# Design review: an antibody Fv against a DRBM domain-containing protein

The target was a DRBM domain-containing protein from Hydnum rufescens UP504.

Target sequence, possibly a single domain: MSSSHPSVTKAGEHIRLLNKCLRRSKRELRWKEESIEVSAHQKSTRWQATAIVDGDPLGSGSGGQLKVAKDQAAREALIKLGIIEGPKCVTV

Starting Fv, numbered sequentially along each chain: VH: QVQLLESGAELARPGASVKLSCKASGYTFPYDYIQWVRQRPGQGLEWIGAIQLSSGSARYSQKFKGKATLTADTSSSTASMQLSSLASEDSAVYYCARGGSAFAYWGQGTSVTVSS VL: DIQMTQSPSSLSASLGGKVTITCKANQDIKNYLAWYQHKPGKGPRLLIYYGDFPRSGISSRFSGSGSGRDYSFSISNLEPEDAATYYCLQSWKLPRTFGGGTKLEIK

Computed backbone of the complex, before any changes:
């Protein structure tokens, strides 16, 4: 049985998985979080987040909400750590 | 809790080869790298290269290409470094470390002495 | 290769004092800079990573700062155990390169 739907990611899904895996392996997770005002008139903000594992910045993400940026960063970190599989290249 | 255990001290003649080992205990992610660092007597730290435990993919400082060969045994979580064509200049303490950009865990060091 | 110029090469300081060690890269290293303490007979110990992040469990007396090419490491309220050689390491590009080291003596 396979899901034909794109993965519906709730905000924080990858953050929670990353925290769980790193806690079990006793690895340190730190975050670098940055915001920039995209439009002062509309008061809109873009967030950028970096997941740092044992001093290694393994993932980055961005979005209109900090949690979204962090979840993208966590997903990238999980892929680099080999915990989840990233996008595949299709070979013809 | 990650520990790195390095093999014991080596005494070698010029022209010989030695193989140093570094065993990682604790959980190992497919990502994990073992880094190798040298310190010659009275000198600072020098980066030799790194190997990814899961793939055996290795990268080397240009200075150590042809001198050092890195290998990995995923089943035992052990990285090894072979130093070939030893000369007195290769006498040093050799460290292994675990990490990517920052080396968070270090072995105790292996002393290699090349007697002329 | 990225060259790391670490200063000073040695220094002597009194208990309770403060010291600052610098590392300068010959190009921007994007905060990919870590600081290590090294004592004879032991493996190096990571203190500060990614420019200014203290490793969990280290004393708040250790701090890092800087960006771009210029990075600093400070130890406040010096204790006898701080006598060691300190190294910076850049990890922005291969090969990884250490600074030349700073030997700290406590008088």
């Amino acid at each position: 049985m396979s899901s034909s739907h794109p993965s519906v990611t709730k905000a924080g899904e990858h953050i929670r998985l990353l925290n769980k895996c790193l806690r079990r392996s006793k690895r340190e997770l730190r975050w670098k979080e940055e915001s920039i005002e995209v439009s002062a008139h509309q008061k809109s903000t873009r967030w950028q987040a970096t997941a740092i594992v044992d001093g290694d910045p393994l993932g980055s993400g961005s979005g209109g909400q900090l949690k979204v940026a962090k979840d993208q960063a966590a997903r990238e970190a999980l892929i680099k750590l080999g915990i989840i599989e990233g996008p595949k290249c299709v070979t013809v | 809790q990650v520990q790195l255990l390095e093999s014991g001290a080596e005494l070698a003649r010029p022209g010989a080869s030695v193989k140093l080992s570094c065993k990682a205990s604790g959980y190992t992610f497919p990502y994990d790298y073992i880094q190798w660092v040298r310190q010659r007597p009275g000198q600072g730290l020098e980066w030799i290269g790194a190997i990814q435990l899961s793939s055996g993919s290795a990268r080397y400082s240009q200075k150590f290409k042809g001198k050092a060969t890195l290998t990995a045994d995923t089943s035992s979580s052990t990285a090894s470094m072979q130093l070939s064509s030893l000369a007195s200049e290769d006498s040093a303490v050799y460290y292994c470390a675990r990490g990517g950009s920052a080396f968070a865990y270090w072995g105790q060091g292996t002393s290699v002495t090349v007697s002329s | 290769d990225i060259q790391m110029t670490q200063s000073p090469s040695s220094l002597s300081a009194s208990l309770g004092g403060k010291v600052t060690i610098t590392c300068k890269a010959n190009q921007d290293i994007k905060n990919y800079l870590a600081w290590y303490q090294h004592k004879p007979g032991k493996g190096p110990r990571l203190l500060i990573y990614y420019g200014d992040f203290p490793r969990s469990g280290i004393s708040s007396r250790f701090s890092g700062s800087g960006s771009g090419r210029d990075y600093s490491f400070s130890i406040s309220n010096l204790e006898p155990e701080d006598a060691a050689t300190y190294y910076c390491l850049q990890s922005w590009k291969l090969p990884r390169t250490f600074g030349g080291g700073t030997k700290l003596e406590i008088k």

All structures and binding outcomes here were predicted, not measured.

## Trial 1: VH A102G and A104S

VH Ala102 rested on target Gly55, and VH Ala104 on target Asp54. The predicted outcome of replacing both was a steep decline in binding. The complex could not be modelled reliably, leaving no contacts to explain it.

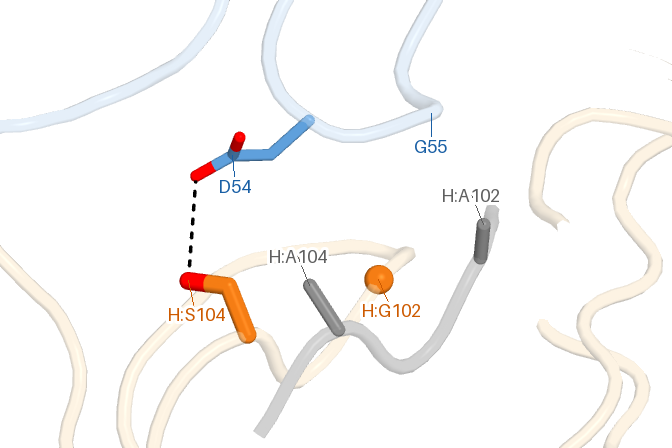
VH A102G and A104S beside target Asp54 and Gly55, with old side chains gray, new ones orange and target residues blue. In every panel, a dashed line is a polar contact in that particular model; only those that persist from model to model count as bonds in the text.

## Trial 2: VH Y27S, F29I and R98E; VL Y50W

VH Tyr27 touched target Ser25, VH Phe29 covered a patch including target Leu22, Leu81 and Ile83, and VH Arg98 faced target Arg27. VL Tyr50 contacted target Lys32, Ile52 and Pro57. I'd call this set a predicted loser for binding. VH Glu98 formed a salt bridge with target Arg27, but VH Ile29 lost target Leu22 and Ile83, and VL Trp50 lost target Pro57. Lost packing may have outweighed the charge pairing.

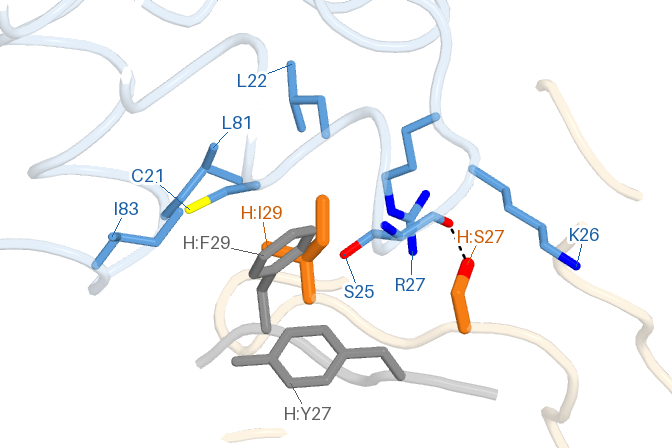
VH F29I and Y27S near target Leu22, Ser25, Arg27 and Leu81.

## Trial 3: VL F53Y

VL Phe53 lay across target Arg30, Trp31, Lys32 and Ile52. With tyrosine, predicted binding came out about equal to the current lead, still the starting Fv. The ring stayed on target Arg30 and Ile52, and a hydrogen bond to the Trp31 backbone perhaps offset its reduced packing.

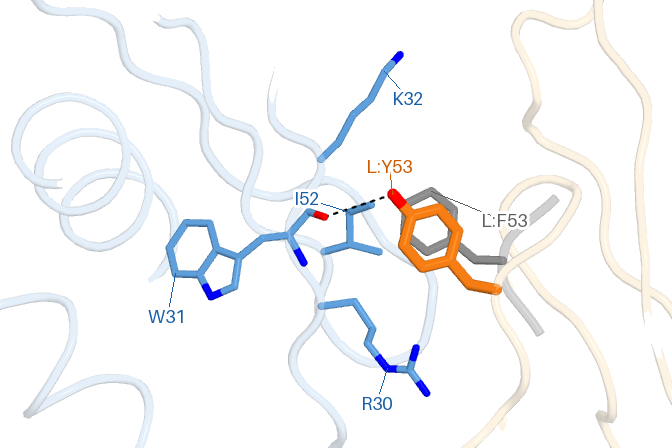
VL F53Y against target Arg30, Trp31, Lys32 and Ile52.

## Trial 4: VL Y50Q

VL Tyr50 touched target Lys32, Ile52 and Pro57. Glutamine produced tighter predicted binding than the current lead and was carried forward. It retained only target Pro57, while VL Tyr49 gained a hydrogen bond to target Arg30. A slimmer, flexible polar side chain may have let its neighbours settle better.

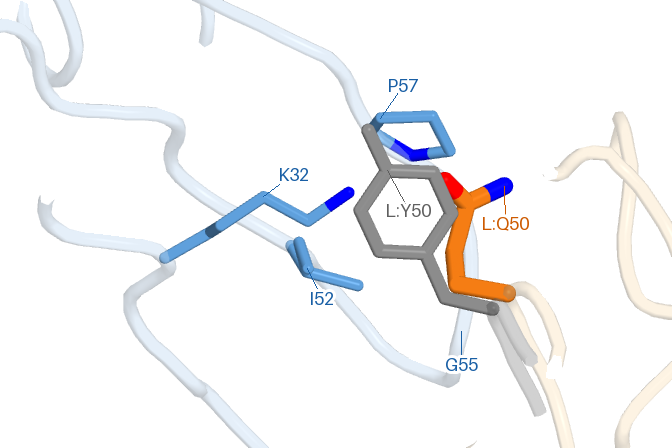
VL Y50Q near target Lys32, Ile52 and Pro57.

## Trial 5: VH Y105F; VL Y32V, Y49N and S56D

VH Tyr105, VL Tyr49 and the VL Ser56 backbone hydrogen-bonded to target Asp54, Arg30 and Glu28, respectively, while VL Tyr32 touched target Pro57. Predicted binding deteriorated sharply, and no dependable structure emerged. Removing several interface tyrosines together was plausibly too costly.

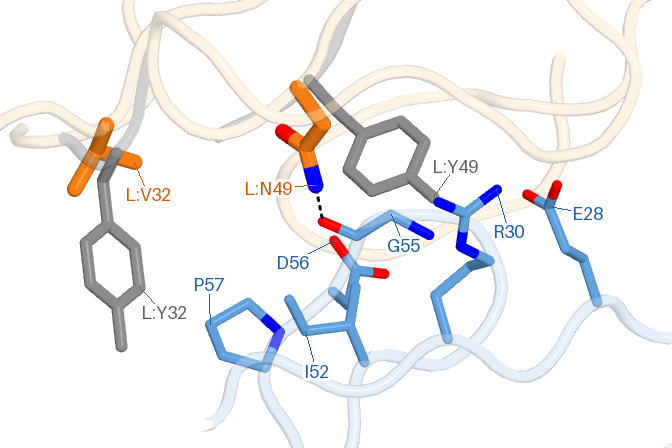
VL Y49N and Y32V with target Arg30, Ile52 and Pro57.

## Trial 6: VH Y27F, Y31K and G100S; VL Y49Q

VH Tyr27, Tyr31 and Gly100 met the target around Arg24, Leu81 and Asp56, respectively. VL Tyr49 contacted target Arg30, Ile52 and Gly55. Computed against the current lead, the outcome was negative. VH Ser100 added a hydrogen bond to target Asp56, but VH Phe27 lost target Arg24, and VL Gln49 lost target Arg30 and Ile52. VH Lys31 kept its contacts, though target Lys80 may have repelled it.

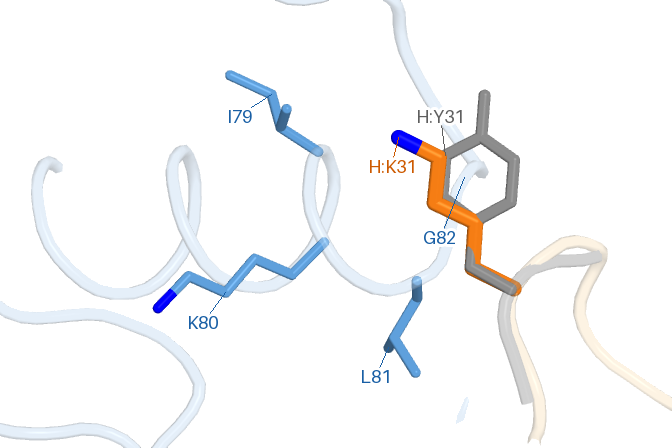
VH Y31K beside target Lys80, Leu81 and Gly82.

## Trial 7: VH T28I, P30S and G100L; VL P54L

VH Thr28 grazed target Arg27, and VH Pro30 touched target Gly82. The VH Gly100 and VL Pro54 backbones hydrogen-bonded to target Asp56 and Arg30, respectively. The predicted outcome was an improvement, and all four substitutions were kept. Those backbone bonds survived, and VH Ser30 bonded to the target Leu81 backbone. Removing prolines may have relaxed the loops, but no substitution was isolated.

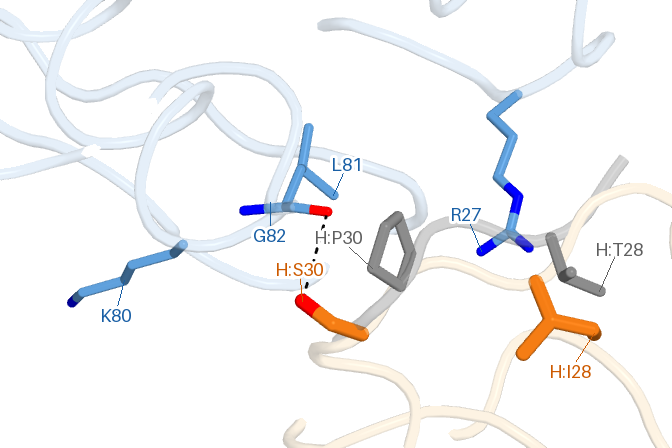
VH P30S and T28I near target Arg27, Leu81 and Gly82.

## Trial 8: VH Y105W; VL F53W

VH Tyr105 hydrogen-bonded to target Asp54, and VL Phe53 covered target Arg30 through Lys32 and Ile52. I'd call this pair a loser in the predictions. VL Trp53 kept the same partners, whereas VH Trp105 only brushed target Asp54, suggesting that the tyrosine's bond mattered.

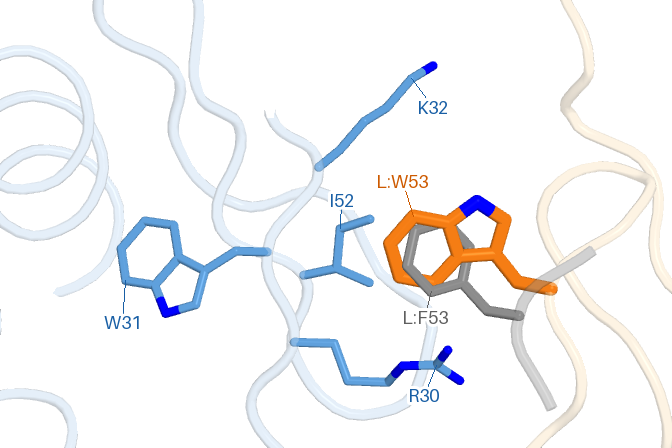
VL F53W against target Arg30, Trp31, Lys32 and Ile52.

## Trial 9: VH I28E and D32E; VL Y32V and F53L

VH Ile28 had no lasting contact, and VH Asp32 paired with target Arg27. VL Tyr32 touched target Pro57, and VL Phe53 the target's strands. Predicted binding came out much weaker than for the current lead. The salt bridge survived, but VL Val32 left target Pro57, and VL Leu53 lost target Trp31 and Ile52. The smaller aliphatic groups probably lacked the rings' reach.

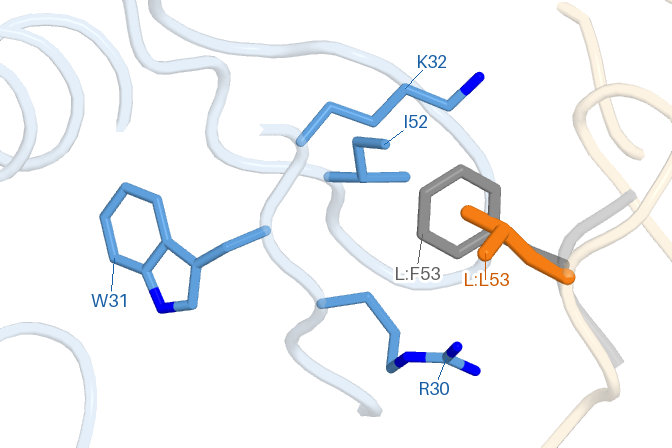
VL F53L against target Arg30, Trp31, Lys32 and Ile52.

## Trial 10: VH L100H; VL Q50S

The VH Leu100 backbone bonded to target Asp56, and VL Gln50 rested on target Pro57. These substitutions produced far looser predicted binding than the current lead. VH His100 kept the bond, but VL Ser50 left target Pro57, and VL Phe53 lost target Trp31 and Lys32. Serine may have been too short to support this region.

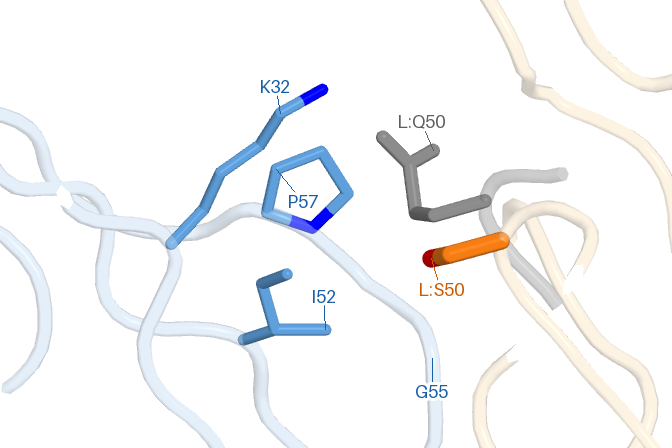
VL Q50S near target Ile52, Gly55 and Pro57.

## Trial 11: VH Y31W and A102H

VH Tyr31 lay against target Leu58 and Leu81, and VH Ala102 against target Gly55. Modelled binding deteriorated markedly. VH Trp31 traded target Leu81 for Lys80, and VH His102 bonded to the target Gly55 backbone. Contacts elsewhere disappeared, suggesting that the added bulk shifted the fit.

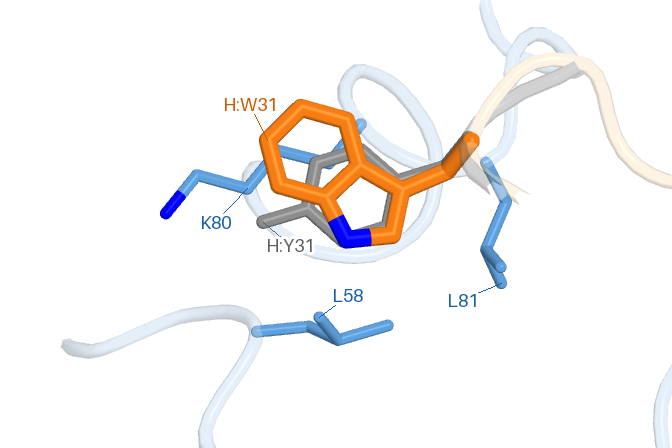
VH Y31W beside target Leu58, Lys80 and Leu81.

## Trial 12: VH Y27T, D32Q and G99K; VL R55K

The VH Tyr27 backbone and VH Asp32 engaged target Arg27, while VH Gly99 and VL Arg55 skimmed target Asp56 and Glu28, respectively. Computed against the current lead, the outcome was strongly negative, with no trustworthy binding geometry. Removing an acid and adding a lysine near target Arg27 may have spoiled the charge balance.

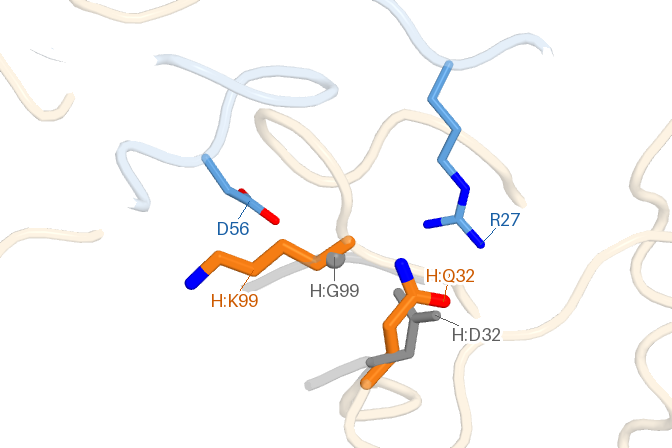
VH G99K and D32Q, overlaid on the earlier design's pose, near target Arg27 and Asp56.

## Trial 13: VL Y32I and F53E

VL Tyr32 touched target Pro57, and VL Phe53 spanned target Arg30 through Lys32 and Ile52. The predicted outcome was a large decline. VL Ile32 made no stable contact, and VL Glu53 exchanged its packing for a salt bridge with target Arg30. Charge pairing apparently could not replace the aromatic surfaces.

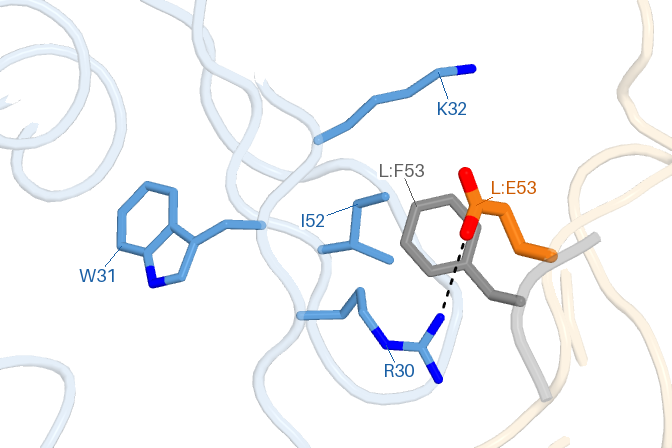
VL F53E against target Arg30, Trp31, Lys32 and Ile52.

## Trial 14: VL Y32M and Q50H

VL Tyr32 and Gln50 both leaned on target Pro57. I'd call this pair a heavy loser for predicted binding. VL His50 kept that contact and added target Ile52 and Gly55, but VL Met32 disengaged. Losing the ring against the proline probably contributed.

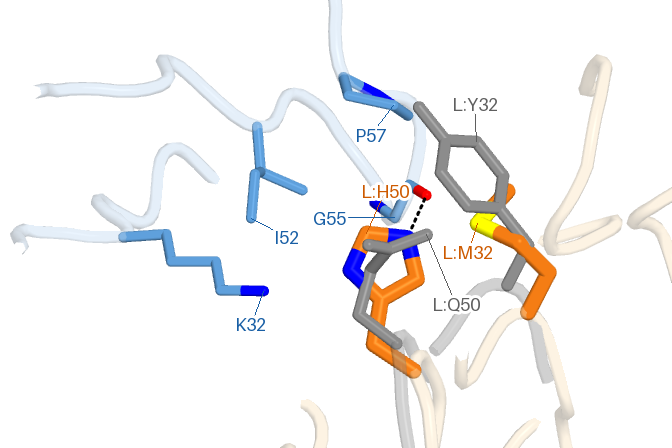
VL Q50H and Y32M near target Ile52, Gly55 and Pro57.

## Trial 15: VH G99H; VL Q50I

VH Gly99 scarcely reached target Asp56, and VL Gln50 touched target Pro57. Predicted binding came out weaker than for the current lead. VH His99 hydrogen-bonded to target Arg27, and VL Ile50 added target Ile52, so the contacts did not explain the decline.

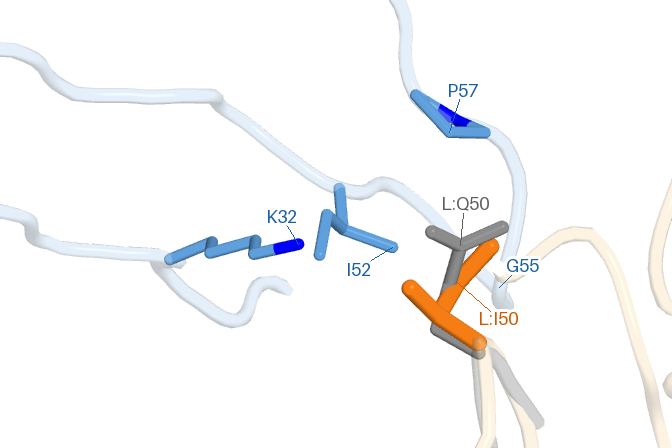
VL Q50I near target Ile52 and Pro57.

## Trial 16: VL Y32P

VL Tyr32 sat against target Pro57. Proline produced looser predicted binding than the current lead. VL Pro32 held no persistent contact, and this lone substitution supported the inference that target Pro57 favoured an aromatic face to lie against.

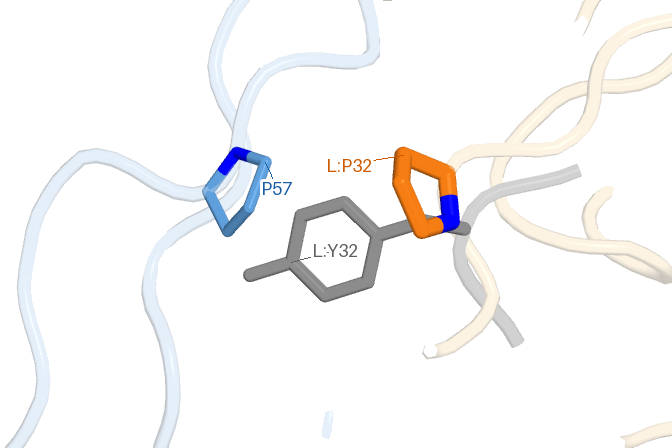
VL Y32P beside target Pro57.

## Trial 17: VH D32E; VL F53Y

VH Asp32 formed a salt bridge with target Arg27, and VL Phe53 covered the target's strands. Predicted binding improved, and both substitutions were kept. VH Glu32 preserved the bridge, VL Tyr53 held target Arg30 and Ile52, and target Asp56 gained packing from VH Leu100 and a hydrogen bond from VH Ser101. The longer acid may have helped, since VL F53Y alone had been neutral, though on an earlier lead.

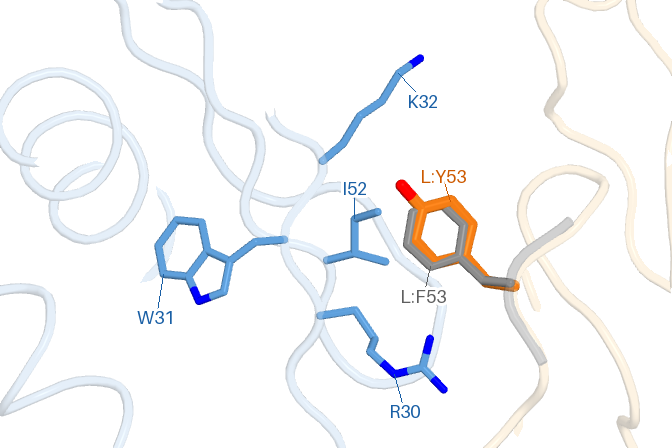
VL F53Y against target Arg30, Trp31, Lys32 and Ile52.

## Trial 18: VH Y31H and R98E; VL Q50F and L54W

VH Tyr31 touched target Asp56, Leu58, Lys80 and Leu81, and VH Arg98 faced target Arg27. VL Gln50 met target Pro57, and the VL Leu54 backbone bonded to target Arg30. Computed against the current lead, the outcome was sharply negative. VL Trp54 kept its bond and VH Glu98 paired with target Arg27, but VH His31 lost target Asp56 and Leu58, and VL Phe50 lost target Pro57. Those losses probably dominated.

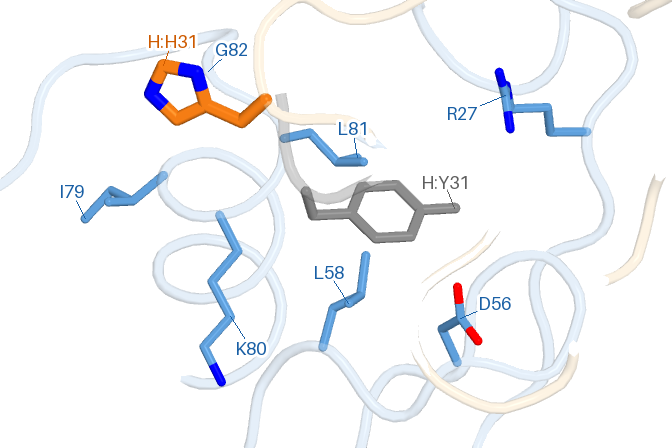
VH Y31H among target Asp56, Leu58, Lys80 and Leu81.

## The best design and what the target wants

Trial 17 gave the best design, with a confidently modelled interface and far better predicted binding than the start. It carried VH T28I, P30S, D32E and G100L, and VL Y50Q, F53Y and P54L.

Final sequence: VH: QVQLLESGAELARPGASVKLSCKASGYIFSYEYIQWVRQRPGQGLEWIGAIQLSSGSARYSQKFKGKATLTADTSSSTASMQLSSLASEDSAVYYCARGLSAFAYWGQGTSVTVSS VL: DIQMTQSPSSLSASLGGKVTITCKANQDIKNYLAWYQHKPGKGPRLLIYQGDYLRSGISSRFSGSGSGRDYSFSISNLEPEDAATYYCLQSWKLPRTFGGGTKLEIK

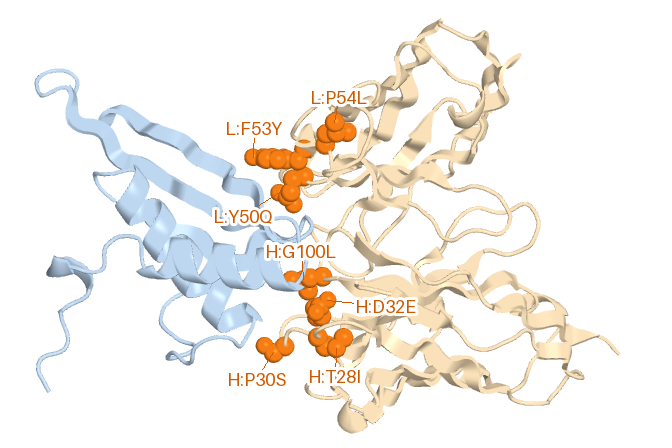
The final complex, with the target pale blue, the binder pale orange and substituted side chains as orange spheres.

On VH, the predictions favoured an acid at position 32 for target Arg27, with phenylalanine at 29 and tyrosine at 31 around target Leu81. The target's Asp54 to Asp56 loop was best served by backbone bonds from VH 100 to 102, alanines at VH 102 and 104, and tyrosine at VH 105.

On VL, they favoured tyrosine at 32 and glutamine at 50 against target Pro57. Tyrosine at VL 49 and phenylalanine or tyrosine at VL 53 suited the strands around target Arg30 and Ile52.

Although most evidence came from combined substitutions, the predictions argued against removing these rings, enlarging them to tryptophan, or accepting lost packing in return for a new salt bridge.